# Fitting a nanobody to a helical face of a DUF892 family protein

How can a binder cover a greasy patch while also accommodating the charges around it? This site on a DUF892 family protein poses that problem: its helices display leucine, isoleucine and valine next to arginine, aspartate and glutamate. Burying hydrocarbon is generally favorable, but taking water away from a charge is costly unless a partner replaces it.

Target sequence: MEIHRRIFEEIRGVGNLSATDSMVTLQERMVNLIGQLTMPVSEVALVLQHHIQGLLGSLNEYASKTGAAISERVSQPWPIEQTAEINQSPVVFDVEKVLKIVDQDRMDILSTLIRVTLVEMEMDLIEAILALRAWEQLVRQQLAEAKGPGQLFSPLELPDAW

Starting nanobody sequence: QVQLQESGGGLVQPGGSLRLSCAASGGTFDDLIASWVRQAPGEGREWVSSIIPVYDIPFYADSVKGRFTIARDNVKNTLYLLMDSLKSDDTAVYYCAKYDDGPGGEVIDHWGQGTQVTVSS

Co-folded model of the target and the binder:
Amino acid sequence: MEIHRRIFEEIRGVGNLSATDSMVTLQERMVNLIGQLTMPVSEVALVLQHHIQGLLGSLNEYASKTGAAISERVSQPWPIEQTAEINQSPVVFDVEKVLKIVDQDRMDILSTLIRVTLVEMEMDLIEAILALRAWEQLVRQQLAEAKGPGQLFSPLELPDAW
Amino acid sequence: QVQLQESGGGLVQPGGSLRLSCAASGGTFDDLIASWVRQAPGEGREWVSSIIPVYDIPFYADSVKGRFTIARDNVKNTLYLLMDSLKSDDTAVYYCAKYDDGPGGEVIDHWGQGTQVTVSS
Repeated sequence: MEIHRRIFEEIRGVGNLSATDSMVTLQERMVNLIGQLTMPVSEVALVLQHHIQGLLGSLNEYASKTGAAISERVSQPWPIEQTAEINQSPVVFDVEKVLKIVDQDRMDILSTLIRVTLVEMEMDLIEAILALRAWEQLVRQQLAEAKGPGQLFSPLELPDAW
Repeated sequence: QVQLQESGGGLVQPGGSLRLSCAASGGTFDDLIASWVRQAPGEGREWVSSIIPVYDIPFYADSVKGRFTIARDNVKNTLYLLMDSLKSDDTAVYYCAKYDDGPGGEVIDHWGQGTQVTVSS
């Protein structure tokens, strides 16, 4: 509630963008930037985790104050597909080693895009989380299919029409 | 206080070109992000293009990609939007926006008053 109202009030006098326009804008910006930077799947995963955790924290605070319920579609990661590829060669994810290798500048760039887009488009918490959950699902699928540690640093593959 | 002033709008034929300018005072275009956003009559606002000034990384809405170019001139403290191959659908008021970090980690936005672009034969 407050973060949505604050964002709305900070853009006063210009009008509101529709929820559909906001989600499309965030999607277009992320596709463009991630592709332009050829961001590794691991770097995108870390940025998404950070922002989803922050947005859920704000939403949980709002729900606590109002007694509202939060659906599992919002509060939980979305299921990924189990394939023979995943079951044959699971990669053990060493977070400490990954953090030494990631490019913090690329991650800061993507993080800045998300922060500003939430404000510019007046996205509410639920819209923002759902948009990021779709990306999280894509990233988690590709991480689960990685056959070796090197694939954690391969560029995120974007599906056609993503 | 930061003030943004757009200019360069006008009437142009389809296929034509324009360059929009946004001059900043009381602040610079080297903070979080700078954007162009447009609004056609009777419609909501539509994001057009943004640049991340520190890294000089531009990005565009699909509707303008390949036709529009966002740029920043650090010497003149001015943000530009170079618009080529203009279409009637590009008719709108174009706003310049600037986003900065606030003291508590919030995002503070600044907006200009807009400049009219009209594409018609």

All structures and binding effects described here are predicted by computation, and none was measured. Residues are numbered sequentially along each chain, without an antibody numbering scheme. Each variant is made from and compared with the current lead, initially the starting nanobody.

## 1. Val107Ile

Val107, in the binder's CDR3 loop, rests against target Arg115 and Val119. What does one extra carbon, from Val107Ile, do?

The variant ranks lower and is set aside. No reliable binding geometry emerges, so it is only an inference that this spot is sensitive to side-chain shape.

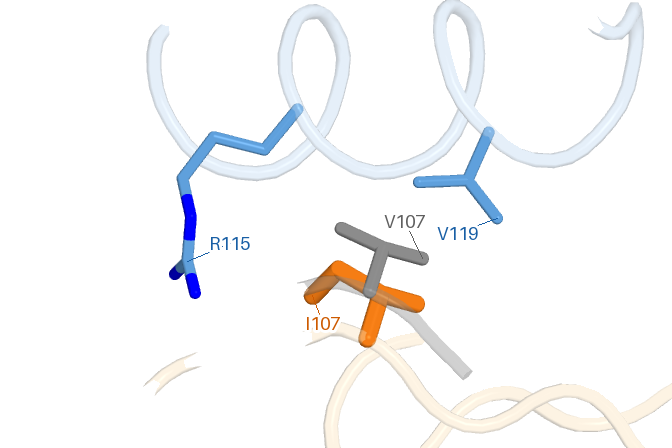
Val107Ile beside target Arg115 and Val119, with the old side chain in gray, the new one in orange and target residues in blue. These views use one predicted model apiece and draw its polar contacts as dashes; some don't hold up in repeat predictions, and the text doesn't count them.

## 2. Ile33Ala and Ile52Leu

Binder Ile33 in CDR1 contacts target Leu113 and Val116, while Ile52 in CDR2 meets target Ile109. How does the design respond to Ile33Ala with Ile52Leu?

The pair is computed to be unfavorable, and the lead stands. The model cannot place this variant with confidence. Trimming one hydrophobic side chain and rebranching another may loosen the fit, but neither can be blamed alone.

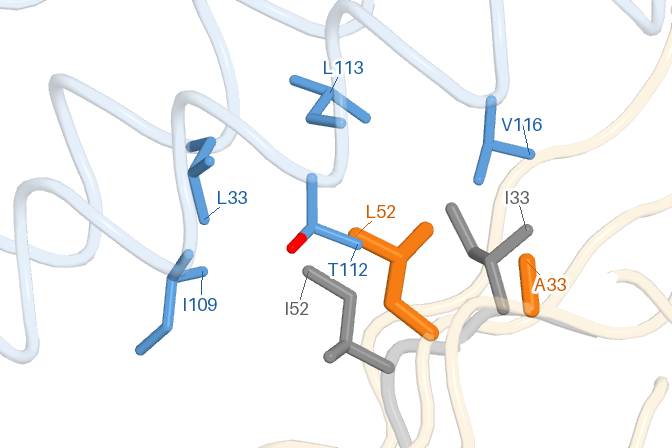
Ile33Ala and Ile52Leu with target Leu33, Ile109, Thr112, Leu113 and Val116.

## 3. Phe59Lys

The ring of CDR2 Phe59 lies against target Arg29 and Leu113. What follows when Phe59Lys substitutes a flexible, charged chain?

This mutation is expected to reduce affinity and is not kept. Its new contacts are uncertain, but lysine would plausibly cover the leucine less well and bring a positive charge near the arginine.

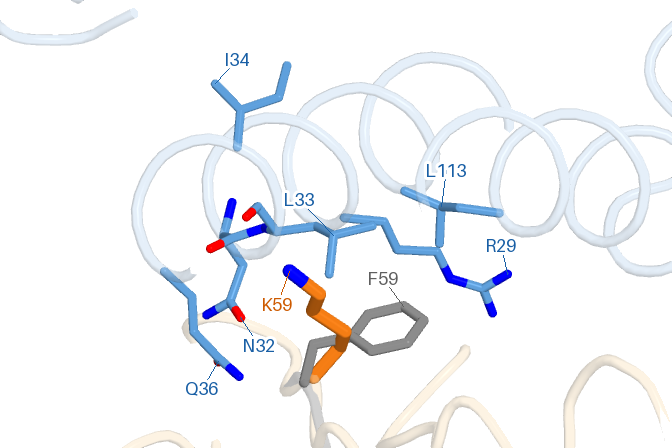
Phe59Lys laid onto the lead's pose, with target residues including Arg29, Leu33 and Leu113.

## 4. Val107Ala

Val107Ala removes two methyl groups from the binder residue touching target Arg115 and Val119. How does the smaller side chain fare?

It ranks lower, so valine stays. There is no dependable pose to inspect, though alanine may be too short to reach these partners. With isoleucine also disfavored, the size preference looks narrow.

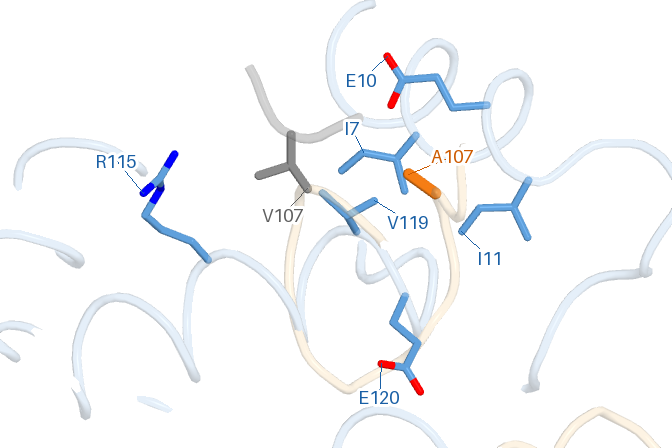
Val107Ala overlaid on the lead's pose, near target residues including Arg115, Val119 and Glu120.

## 5. Ile33Ala and Ile57Tyr

Binder Ile33 touches target Leu113 and Val116, and CDR2 Ile57 touches target Ile109. What happens when Ile33Ala is paired with Ile57Tyr?

The variant ranks higher and becomes the current lead, carrying both mutations forward. Tyr57 keeps the contact with target Ile109, reaches Leu33 and Leu37, and hydrogen-bonds to Gln36. Binder Ala33 only grazes target Thr112 and Val116. Nearby, binder Leu32 and Ile52 gain contacts with target Arg115 and Thr112, respectively, and binder Tyr55 switches its hydrogen bond from target Asp105 to Asp108. The new ring's wider reach is a likely contributor, although neither mutation is tested alone.

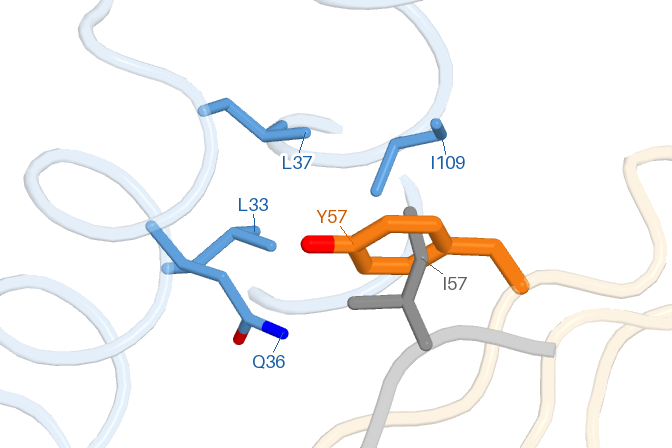
Ile57Tyr with target Leu33, Gln36, Leu37 and Ile109.

## 6. Glu106Leu

Glu106 in CDR3 makes only glancing contact with target Arg115. What is the effect of exchanging acid for hydrocarbon in Glu106Leu?

The change is computed to be strongly unfavorable and is dropped. The variant has no trustworthy pose, and the slight original contact does not explain so large a loss. Glutamate may attract the arginine at a distance or help maintain the loop's shape.

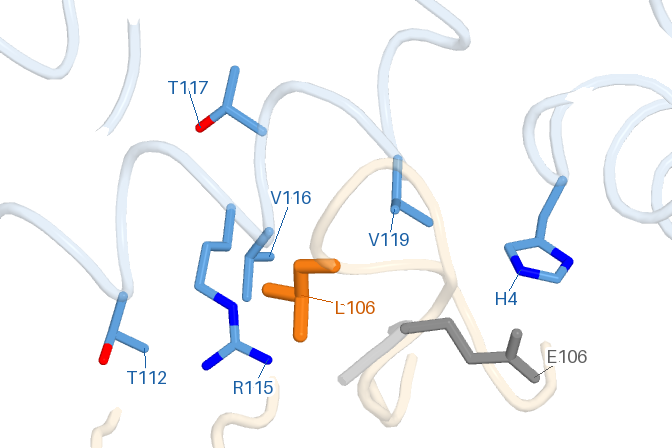
Glu106Leu superimposed on the lead's pose, with target residues including Arg115, Val116 and Val119.

## 7. Val54Arg

Val54 in CDR2 has no consistent contact with the target. Does Val54Arg make a difference?

It is expected to enhance affinity and joins the current lead. Arg54 forms a salt bridge with target Asp108. Its long, positive side chain probably helps by reaching an acid that valine could neither touch nor complement.

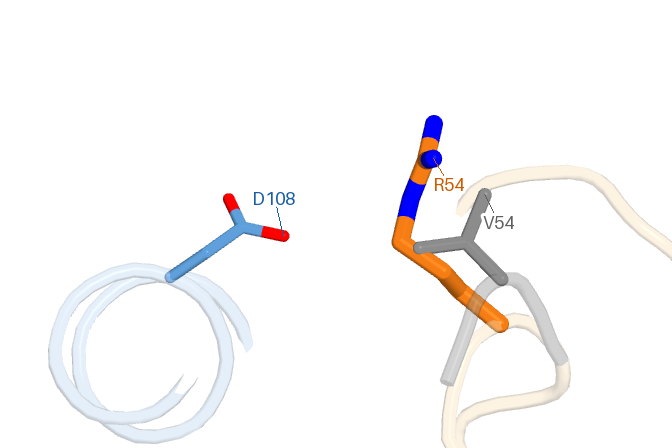
Val54Arg with target Asp108.

## 8. Ser35Val

The hydroxyl of CDR1 Ser35 hydrogen-bonds to target Glu120. Where does Ser35Val, which removes that hydroxyl, rank?

It ranks about level with the current lead, which keeps serine. Val35 merely brushes the glutamate, while binder Phe59 gains contact with target Leu33. Either that packing compensates, or the hydrogen bond offers little advantage over bonding to water.

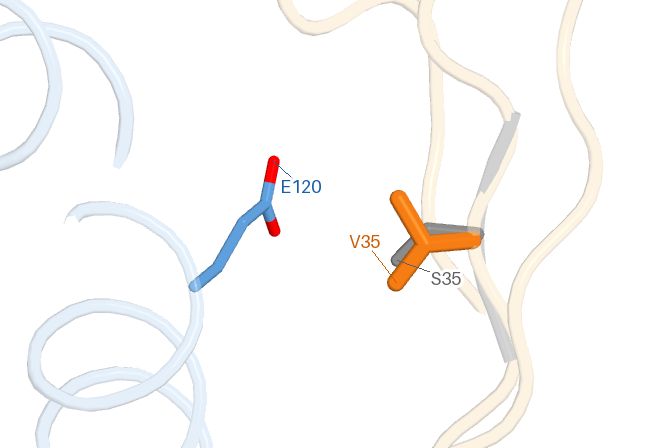
Ser35Val near target Glu120, with the old binder laid onto the new pose.

## 9. Tyr99Lys and Val107Gln

In CDR3, Tyr99 covers target Val116, Val119 and Glu120, and Val107 meets target Arg115 and Val119. How do Tyr99Lys and Val107Gln suit this mixed surface?

Together they rank far lower, and neither is retained. No convincing bound arrangement is predicted. Lysine could in principle pair with the glutamate, but both mutations probably deprive the target's valines of nonpolar cover. Their separate effects are unknown.

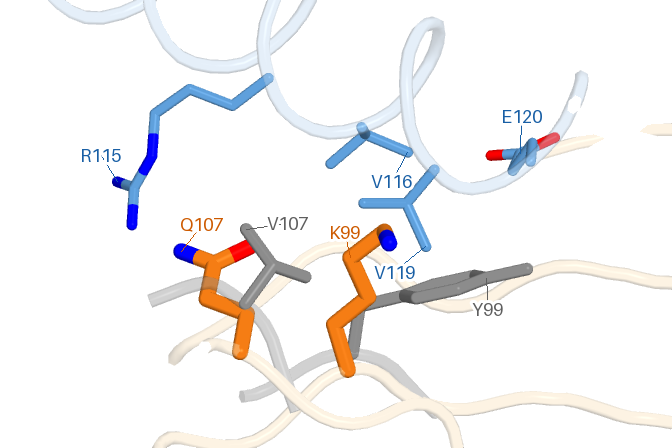
Tyr99Lys and Val107Gln laid onto the lead's pose, with target Arg115, Val116, Val119 and Glu120.

## 10. Asp101Glu

Asp101 in CDR3 forms a salt bridge with target Arg115. What comes of Asp101Glu, which keeps the charge and adds a methylene?

The variant ranks far higher and takes over as the current lead. The salt bridge persists while the pose shifts. Binder Phe59 gains contact with target Leu33, binder Val107 reaches target Val116, and framework Lys65 hydrogen-bonds to target Asn32. Binder Ser35 loses its bond to target Glu120, but binder Asp62 is no longer close to the like charge of target Glu28. The longer tether seems to let the whole nanobody settle more favorably.

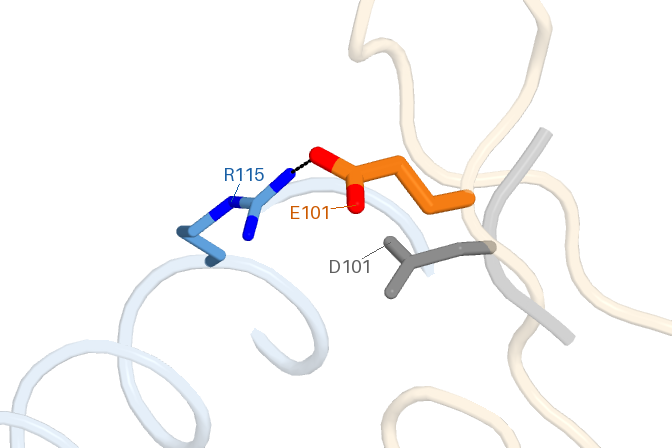
Asp101Glu with target Arg115.

## 11. Ala34Val and Tyr57Phe

Ala34 in CDR1 has no stable target contact, whereas binder Tyr57 lies across target Leu33, Leu37 and Ile109. What do Ala34Val and Tyr57Phe do together?

They are expected to reduce affinity, leaving the lead unchanged. Phe57 keeps those hydrophobic partners and Val34 gains none, but binder Leu32 and Val107 both lose contact with target Val116. Added bulk at position 34 might displace the loops, or the missing hydroxyl might matter; this pair cannot distinguish the two.

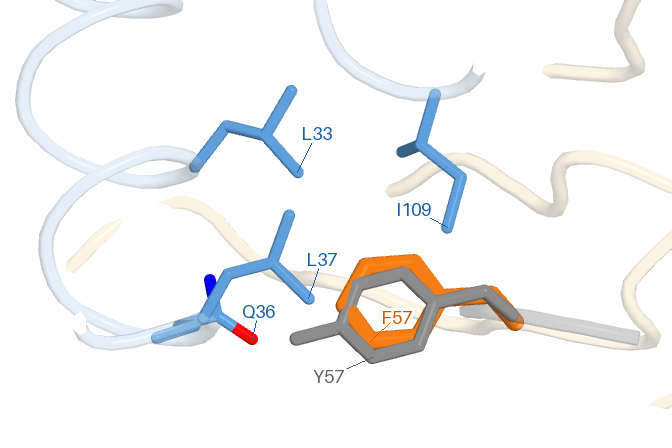
Tyr57Phe with target Leu33, Gln36, Leu37 and Ile109.

## 12. Val107Trp

Binder Val107 now contacts target Arg115, Val116 and Val119. How does the broad indole ring of Val107Trp compare?

It is computed to be much less favorable, and valine remains. The binding geometry is uncertain. Alongside the isoleucine and alanine results, this suggests a space closely matched to valine, which tryptophan would overfill.

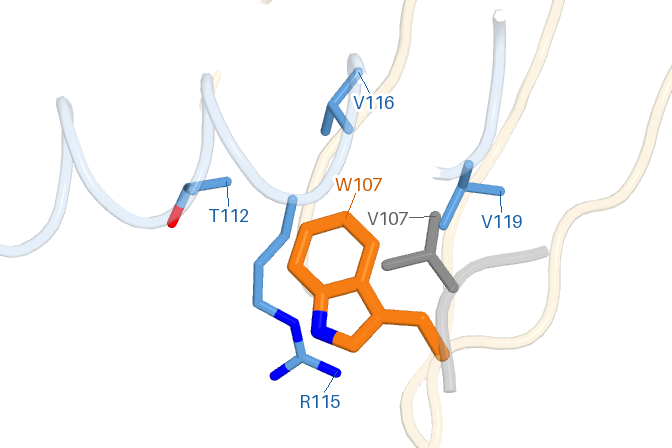
Val107Trp with target Thr112, Arg115, Val116 and Val119.

## 13. Pro58Asn

Pro58 in CDR2 lightly touches target Gln36. What results when Pro58Asn introduces a more flexible, polar residue?

The variant ranks lower, so proline is kept. The backbone of Asn58 hydrogen-bonds to target Gln36, but binder Ala33 loses its contact with target Val116. Proline's restraint on the backbone may be worth more than the added bond.

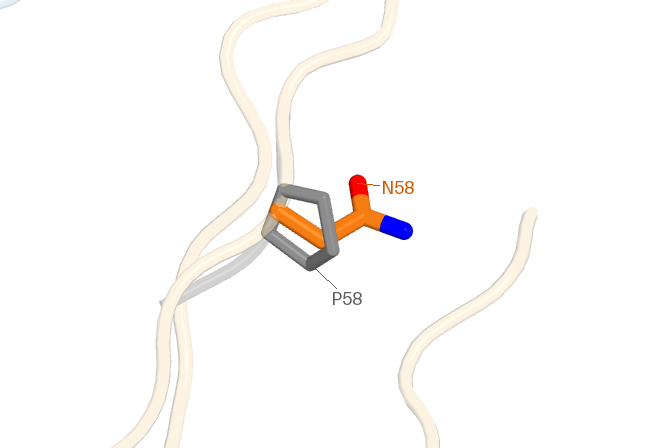
Close-up of Pro58Asn in the binder.

## 14. Pro53Ala

Another CDR2 proline, Pro53, makes no lasting target contact. Which way, if any, does Pro53Ala move the ranking?

This mutation is computed to be favorable and enters the current lead. Ala53 likewise has no steady partner, but binder Phe59 gains contact with target Arg29. The benefit is presumably indirect, perhaps because the loop can relax.

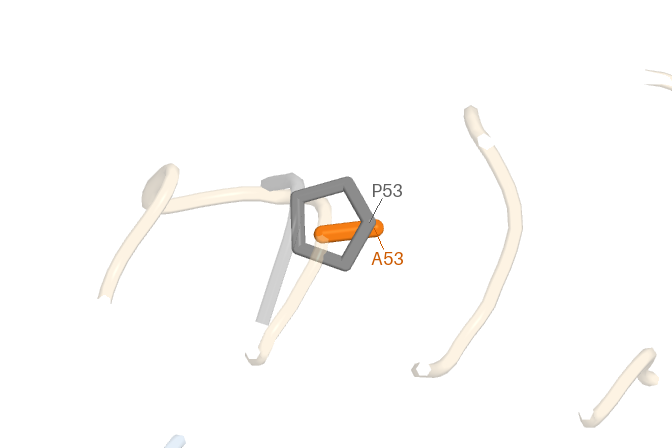
Close-up of Pro53Ala in the binder.

## 15. Tyr55Arg

Tyr55 in CDR2 sits against target Asp105, Asp108 and Ile109 and hydrogen-bonds to Asp108. What does Tyr55Arg do in this acidic neighborhood?

Predicted affinity is essentially unchanged, and the lead keeps tyrosine. Arg55 forms salt bridges with target Asp103 and Asp105 and still touches Ile109, while binder Arg54 adds a bridge to target Asp105. However, binder Leu32 and Ala33 lose their contacts with target Arg115 and Val116, respectively. That lost packing and the cost of dehydrating charges may cancel the gains.

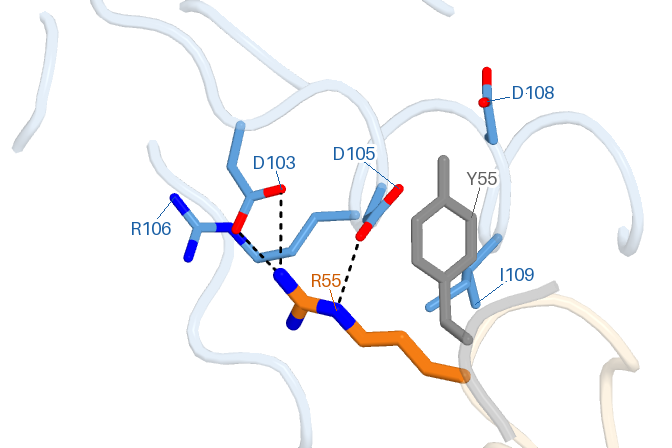
Tyr55Arg with target Asp103, Asp105, Arg106, Asp108 and Ile109.

## The best design and what the target favors

The best design combines Ile33Ala, Pro53Ala, Val54Arg, Ile57Tyr and Asp101Glu. It ranks far higher than the start, and its interface is predicted with confidence.

Final sequence: QVQLQESGGGLVQPGGSLRLSCAASGGTFDDLAASWVRQAPGEGREWVSSIIARYDYPFYADSVKGRFTIARDNVKNTLYLLMDSLKSDDTAVYYCAKYDEGPGGEVIDHWGQGTQVTVSS

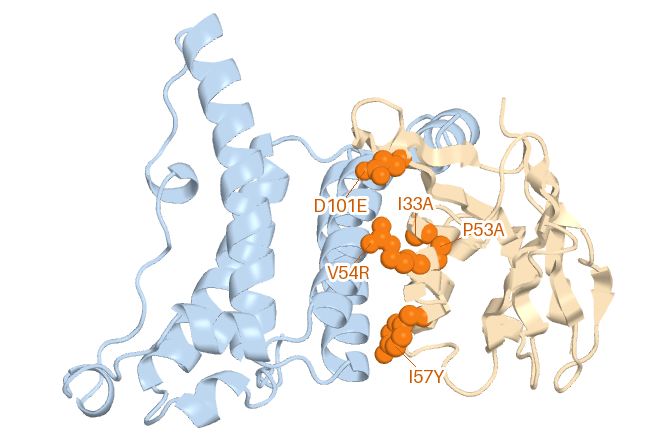
The final complex, with the target in pale blue, the binder in pale orange and side chains that differ from the start as orange spheres.

The predictions favor aromatic and aliphatic cover over the target's hydrophobic residues. Binder Tyr57 and Phe59 together cover target Leu33, Leu37, Ile109 and Leu113, assisted by binder Ile52. Binder Leu32, Tyr99 and Val107 gather around target Val116, with valine preferred over every replacement tried at position 107.

They also favor complementary charges with enough reach: binder Glu101 for target Arg115, and binder Arg54 for target Asp108. Less directly, the binder does better with glutamate at 106, proline at 58 and alanine at 53. Position 35 accepts serine or valine, and position 55 tyrosine or arginine.

The predictions argue against lysine at binder position 59, resizing Val107, leucine at 106, and the paired polar replacements at 99 and 107. They also caution against judging a mutation by a new hydrogen bond or salt bridge alone, since packing elsewhere may be lost in exchange.